# Mutations in a minibinder against a leucine-rich repeat protein

The binder covered a largely polar surface formed by a loop, neighboring strands and a helix of its target, a leucine-rich repeat domain-containing protein from Pseudomonadota. All structures and outcomes were computed rather than measured.

Target sequence: MATITALISALFLVSACESYDFTVNDKLVYTPKPLFSDFDTPDAALYECIKQGIIDAKITSASQLTSLNCSHAGIESLQGLSVFNGLSHLKLSSNKIRNLAEVAGISTLEELYLDDNVVVDPVPLYQLPALRLLDLTHNTTLQCPESSEFPVIESLQLPKHCG

Starting binder, 79 residues: MSELFKKFLRIVKEFFEKYAKDEKAFEILIEKAEKNATDKELHRIMNPIDRFEDGEQNEERARKVAKKIFRILGLEYEG

Backbone model:
Amino acid sequence: MATITALISALFLVSACESYDFTVNDKLVYTPKPLFSDFDTPDAALYECIKQGIIDAKITSASQLTSLNCSHAGIESLQGLSVFNGLSHLKLSSNKIRNLAEVAGISTLEELYLDDNVVVDPVPLYQLPALRLLDLTHNTTLQCPESSEFPVIESLQLPKHCG
Amino acid sequence: MSELFKKFLRIVKEFFEKYAKDEKAFEILIEKAEKNATDKELHRIMNPIDRFEDGEQNEERARKVAKKIFRILGLEYEG
């Protein structure tokens, strides 16, 4: 009789401690914010590069992505990139990019590497108010810009035919 | 050999010689890439190497990059 009662009492104490495992459920609700995923870029190489950049930097909103390296990725189109309107440093070296219209919407850009691409028209870059560094070397079809077209440029690297 | 593959060779060779310090891994990767790699896979390998070179260049990070690029070709990195 006493032995059975003591075992039941010990089980209730253990059960009471385990019933405070509702705080474990609260702990499970205390999950970090999901990574930012609400974007679409038709270029799959760009999509995968951005997705990896989001994972690596633990980005939970578009504006948090301030630096992105998508060099050597086989990118042809930048369509959809401007949703990342916090980008200040963007490396797109050694891709197949021709059209820069999307970049004009990323007014936060300070450093832009477009070396070794197939850029023709640099005019979209003239609107970038914070652009201090621009590398356009090895764009053999580039229509040559004048440095006066860039409001705050500090380093402008152009392909040899512009020089 | 294609201009893309020549660029790939130069980038990967320098990485395994200078940073990962694993010439056997370089030879294994290149043998697999010559036989089976698509242009997409070559790009997926080159980009992480460029990102590594932009950041802190230490042997532990280089080994993590080597593991990643081996997996892209269906290989396991033992270094």

Binder helix 3 lay against target N69, the S71–G74 loop, K91 and D56, with a further contribution from helix 1. Each step mutated the best binder so far, called the incumbent.

## D50K/R51V

Binder D50 hydrogen-bonded to target N69 and S71 and formed a salt bridge with K91, while binder R51 paired with target D56. The variant's predicted association was disfavored relative to the incumbent. No reliable pose emerged, plausibly because both ion pairs were removed and a lysine would face target K91.

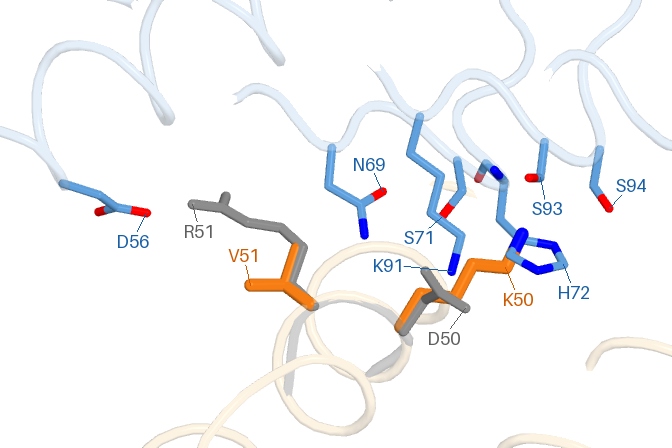
D50K/R51V overlaid on the incumbent's pose near target D56, N69 and K91, with old side chains gray, new ones orange and target residues blue. These views use one predicted model apiece and draw its polar contacts as dashes; only those that persist from model to model count as bonds in the text.

## K7D/E41Q

Binder K7, in helix 1, touched target H72 and paired with D116; binder E41 had no stable contact. Binding was predicted to be more avid, and the variant became the incumbent. Binder I11 now touched target H72, and binder H43 gained a hydrogen bond to the target G74 backbone. However, D7 lay near the like-charged target D116 and binder D50 lost its salt bridge, so the contacts did not readily explain the gain.

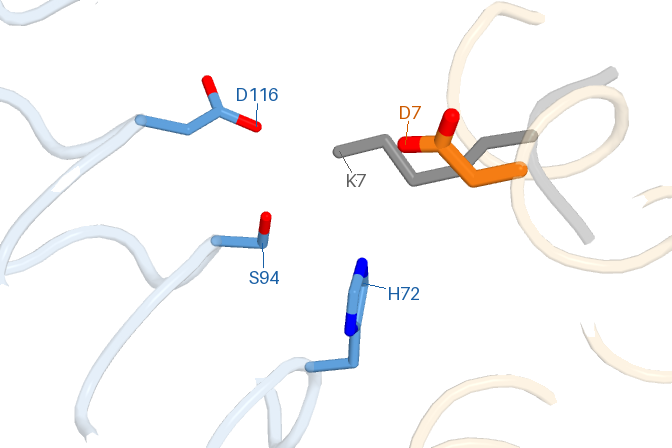
K7D near target H72, S94 and D116.

## F5M/H43R

Binder F5 made no lasting contact, whereas H43 lay along target H72–G74 and hydrogen-bonded to that loop's backbone. The variant was predicted to bind far less avidly than the incumbent. It could not be placed with confidence, and the two mutations' effects were inseparable.

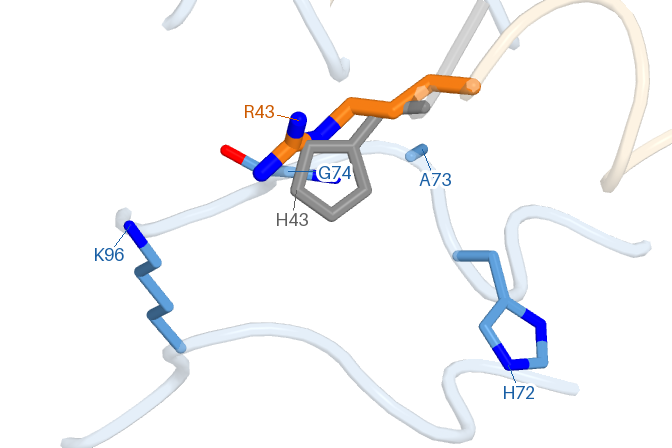
H43R beside target H72, A73, G74 and K96.

## H43Q/M46K/D54L/K68T

Binder H43 and M46 rested on target H72, binder D54 engaged target N69 and K91, and binder K68 grazed target Q52. The computed outcome was a large decline, with no dependable pose. Leucine could not replace aspartate's polar bonds, one possible cause among several.

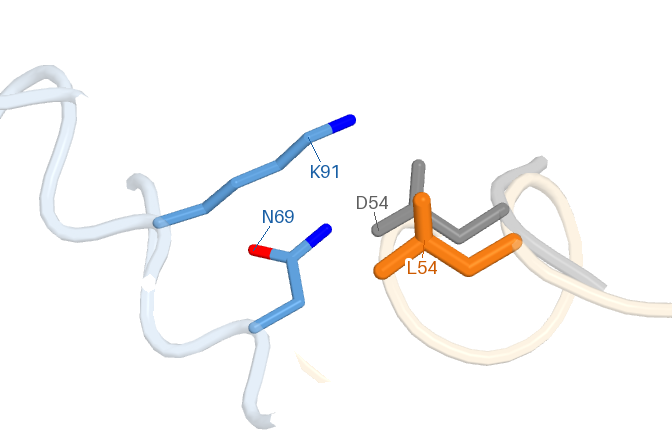
D54L overlaid on the incumbent's pose near target N69 and K91.

## N47V/R51E

Binder N47 hydrogen-bonded to the backbone of target N69 and S71, and binder R51 to that of target C49. Predicted association was strongly disfavored, and the binding mode was uncertain. Neither new side chain could donate hydrogen bonds, and glutamate may have been repelled by target D56.

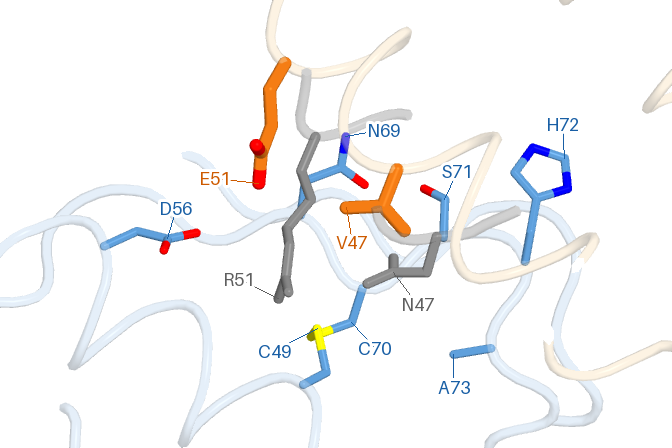
N47V/R51E near target C49, D56, N69 and S71.

## H43R/D50S

Binder H43 bonded to the target loop's backbone, and binder D50 to target H72. With these mutations, the binder was expected to bind much less avidly. R43 only brushed the loop, while S50 hydrogen-bonded to target N69. Losing an acid within reach of target K91 may have contributed.

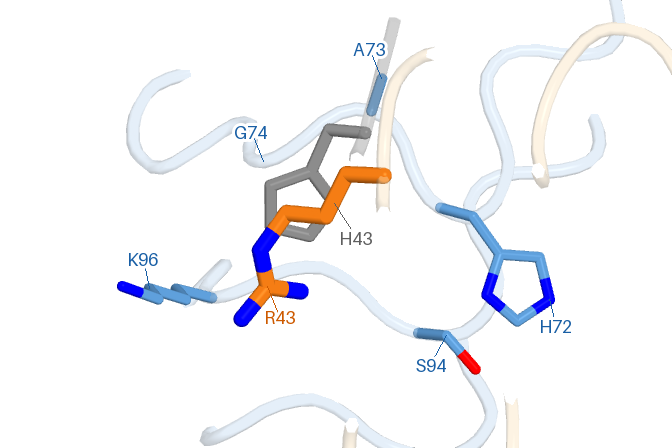
H43R near target H72, A73, G74 and K96.

## H43R/P48L

Binder H43 lay on target H72–G74; binder P48, also in helix 3, had no regular partner. The variant was predicted to bind more avidly and became the incumbent. R43 rested on target A73 and G74, despite the nearby positive K96. Binder N47 and D50 gained hydrogen bonds to target N69, and D50 regained its salt bridge with target K91.

L48 made no steady contact, but replacing proline may have regularized the helix. Arginine at 43 had accompanied two predicted losses, so its effect apparently depended on the other mutations.

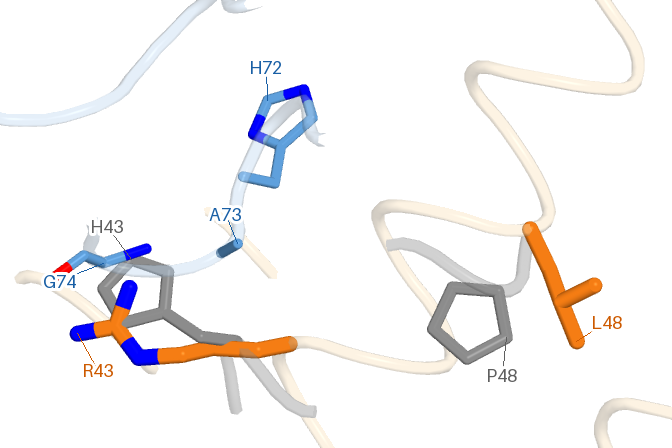
H43R/P48L with target H72, A73 and G74.

## M46L/D54G

Binder M46 leaned on target H72, and binder D54 bonded to target N69 and K91. The modelled outcome was a steep decline. L46 still touched target H72, but G54 retained neither bond. This suggested that losing the aspartate was the larger cost, although glycine could also have loosened the helix.

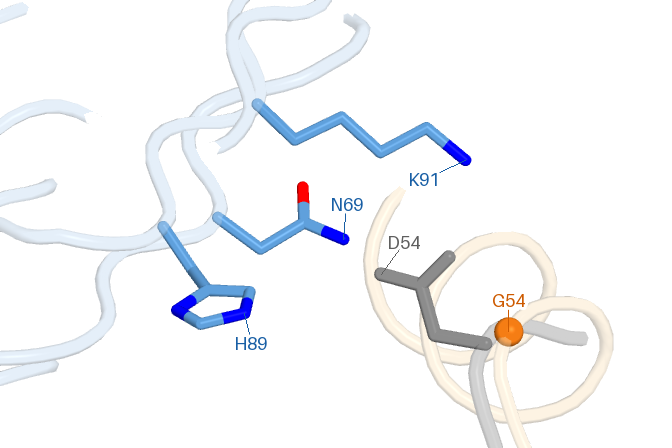
D54G near target N69, H89 and K91.

## M46T/D54S

These mutations again replaced binder M46, on target H72, and binder D54, at target N69 and K91. Predicted association was heavily disfavored, without a credible pose. Serine's hydroxyl probably could not substitute for a carboxylate, and threonine offered less packing surface than methionine.

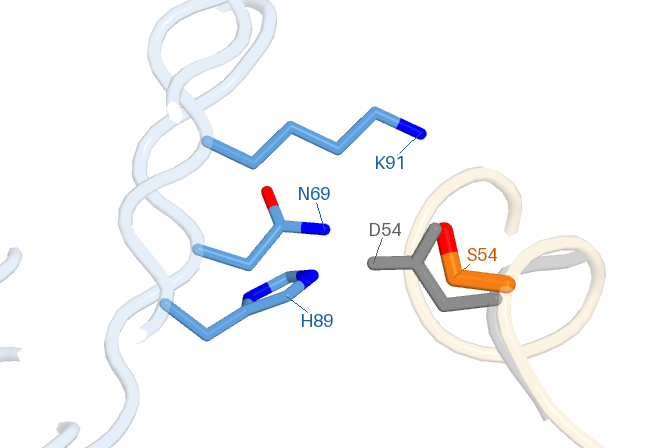
D54S overlaid on the incumbent's pose near target N69, H89 and K91.

## M46S/D50Q/R51Y/D54I

Binder M46 touched target H72, binder D50 and D54 paired with target K91, and binder R51 paired with target D56. The binder was expected to bind far less avidly, and its placement was unresolved. Removing all these salt bridges together was a plausible cause.

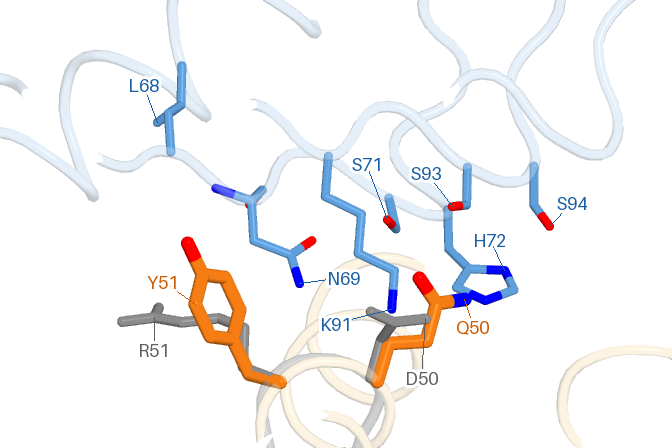
D50Q/R51Y overlaid on the incumbent's pose near target N69, S71, H72 and K91.

## N47M/D50N

Binder N47 and D50 both hydrogen-bonded to target N69, and D50 also paired with target K91. The variant was predicted to bind much more weakly than the incumbent. No convincing pose was found, perhaps because methionine lacked the amide and asparagine lacked the charge.

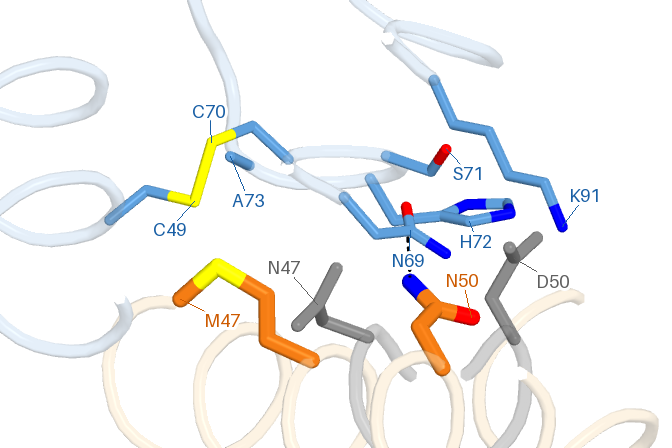
N47M/D50N near target N69, S71, H72 and K91.

## N47T/R51T

Binder N47 bonded to target N69 and S71, while binder R51 bridged to target D56. The predicted outcome was a large decline. T47 kept a bond to the target S71 backbone and T51 formed one to target N69. These shorter side chains apparently could not compensate for the lost salt bridge and N47's bonds to target N69.

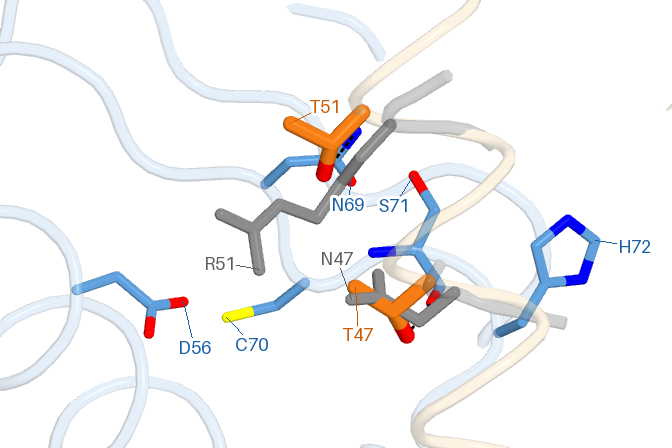
N47T/R51T near target D56, N69 and S71.

## L9I/K32R/R61N/R71E

None of these binder residues, spread over helices 1, 2 and 4, contacted the target consistently. The variant's computed association was favored, and it became the incumbent. The new residues also made no steady contact, while binder D54 traded its salt bridge with target K91 for a hydrogen bond to H89. The effect was presumably indirect and could not be assigned to one mutation.

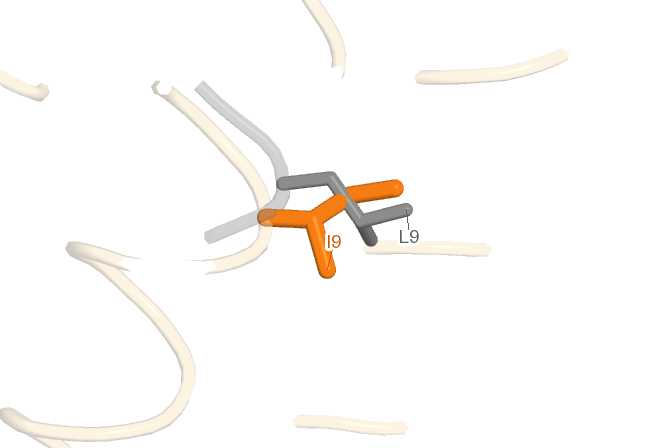
L9I, with no target residue close enough to be drawn.

## R43K/R51V

Binder R43 lay on target H72 and A73; binder R51 touched target N69 and paired with D56. The binder was predicted to bind far less avidly and had no well-defined pose. Lysine preserved the charge at 43, so suspicion fell on the lost salt bridge at 51, though neither mutation was tested alone.

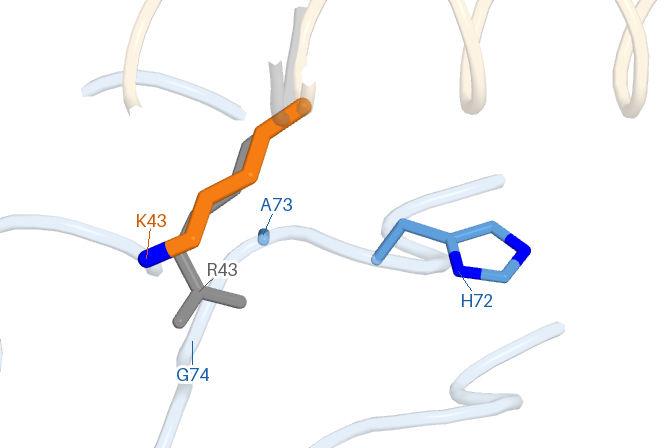
R43K beside target H72, A73 and G74.

## R43P/N47E

Binder R43 covered target H72 and A73, and binder N47 bonded to the target backbone at N69 and S71. The variant was expected to bind much less avidly, and its position was indeterminate. Proline may have distorted helix 3, and glutamate lacked asparagine's hydrogen-bond donor.

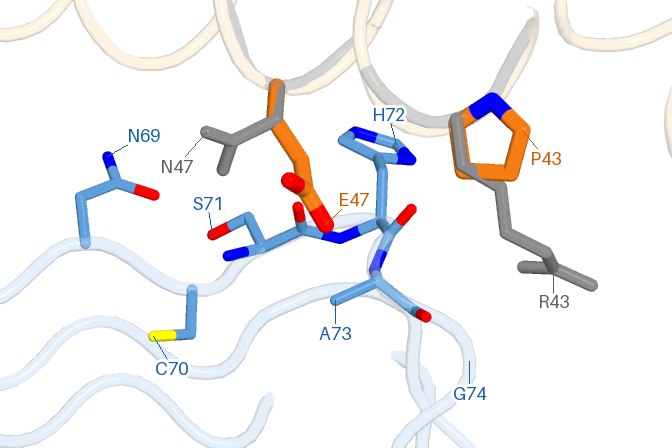
R43P/N47E overlaid on the incumbent's pose near target N69, S71, H72 and A73.

## R43F/M46V/D50N/R51Q

Binder R43 and M46 contacted target H72, while binder D50 and R51 paired with target K91 and D56, respectively. The computed outcome was a sharp decline, with no trustworthy pose. Neutral amides probably could not stand in for the charges, though altered loop packing may also have mattered.

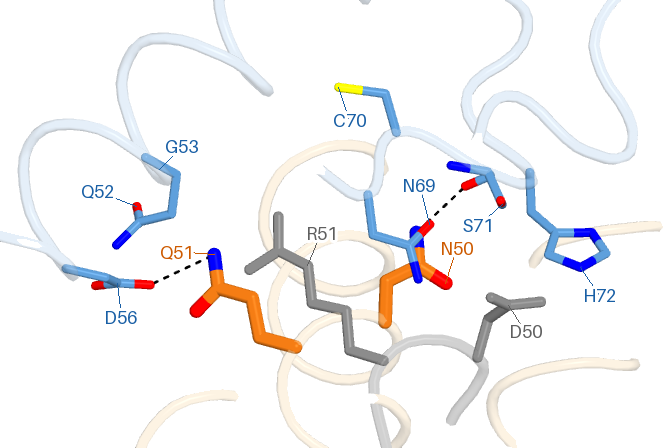
D50N/R51Q near target D56, N69, S71 and H72.

## R43L/D50Y

Binder R43 rested on the target loop, and binder D50 sat among target N69, S71, H72 and K91. Predicted association was strongly disfavored, and no reliable arrangement emerged. A bulky, uncharged tyrosine presumably suited this close polar site poorly.

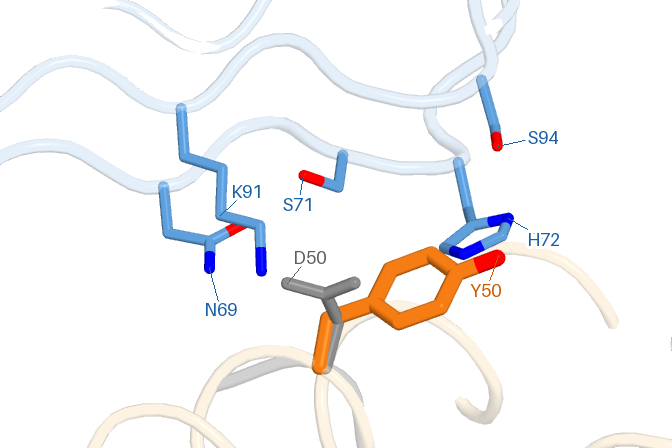
D50Y overlaid on the incumbent's pose near target N69, S71, H72 and K91.

## R43Y/D54E

Binder R43 touched target H72 and A73, and binder D54 hydrogen-bonded to target N69 and H89. The binder was expected to bind less avidly. Y43 spanned target H72–G74, and E54 kept both hydrogen bonds, so the contacts offered no clear explanation.

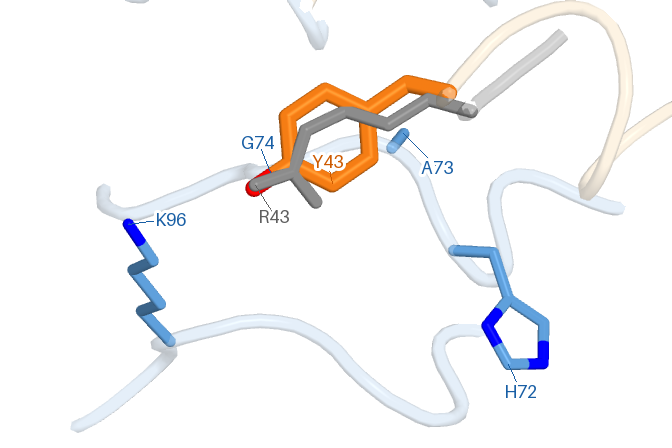
R43Y beside target H72, A73, G74 and K96.

## The final design

The best design carried K7D/E41Q, H43R/P48L and L9I/K32R/R61N/R71E. Its interface was modelled with confidence, and its predicted binding far exceeded that of the starting design.

Final sequence: MSELFKDFIRIVKEFFEKYAKDEKAFEILIERAEKNATDKQLRRIMNLIDRFEDGEQNEENARKVAKKIFEILGLEYEG

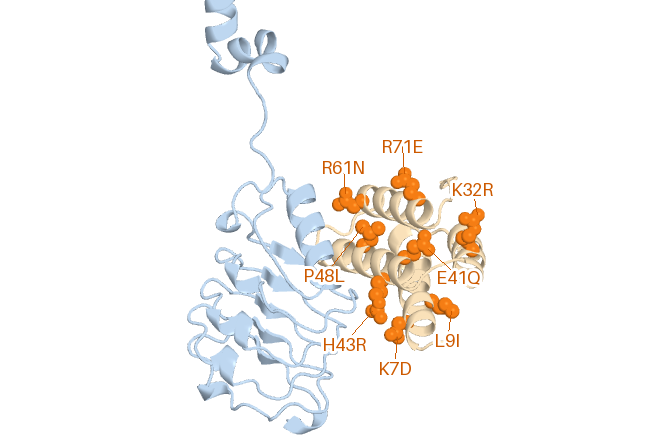
The final complex, with the target pale blue, the binder pale orange and side chains that differ from the start as orange spheres.

## What the predictions favored

The predictions favored one largely polar face of binder helix 3. Its core was an asparagine at 47 for target N69 and the S71 backbone, an aspartate at 50 for target N69 and K91, an arginine at 51 for target D56, and an aspartate at 54 for target N69 and H89. Beside these, binder M46 supplied a flexible, nonpolar contact with target H72. At binder position 43, histidine and arginine both packed along the target loop, with arginine retained alongside P48L.

Every variant that altered binder position 46, 47, 50, 51 or 54 was predicted to bind less well, although mutations always came in groups and individual costs remained uncertain. The predictions argued against neutralizing or reversing the charges at 50, 51 and 54, replacing the amide at 47, or putting proline or glycine into helix 3. They favored preserving this core and varying residues at its edge or away from the interface.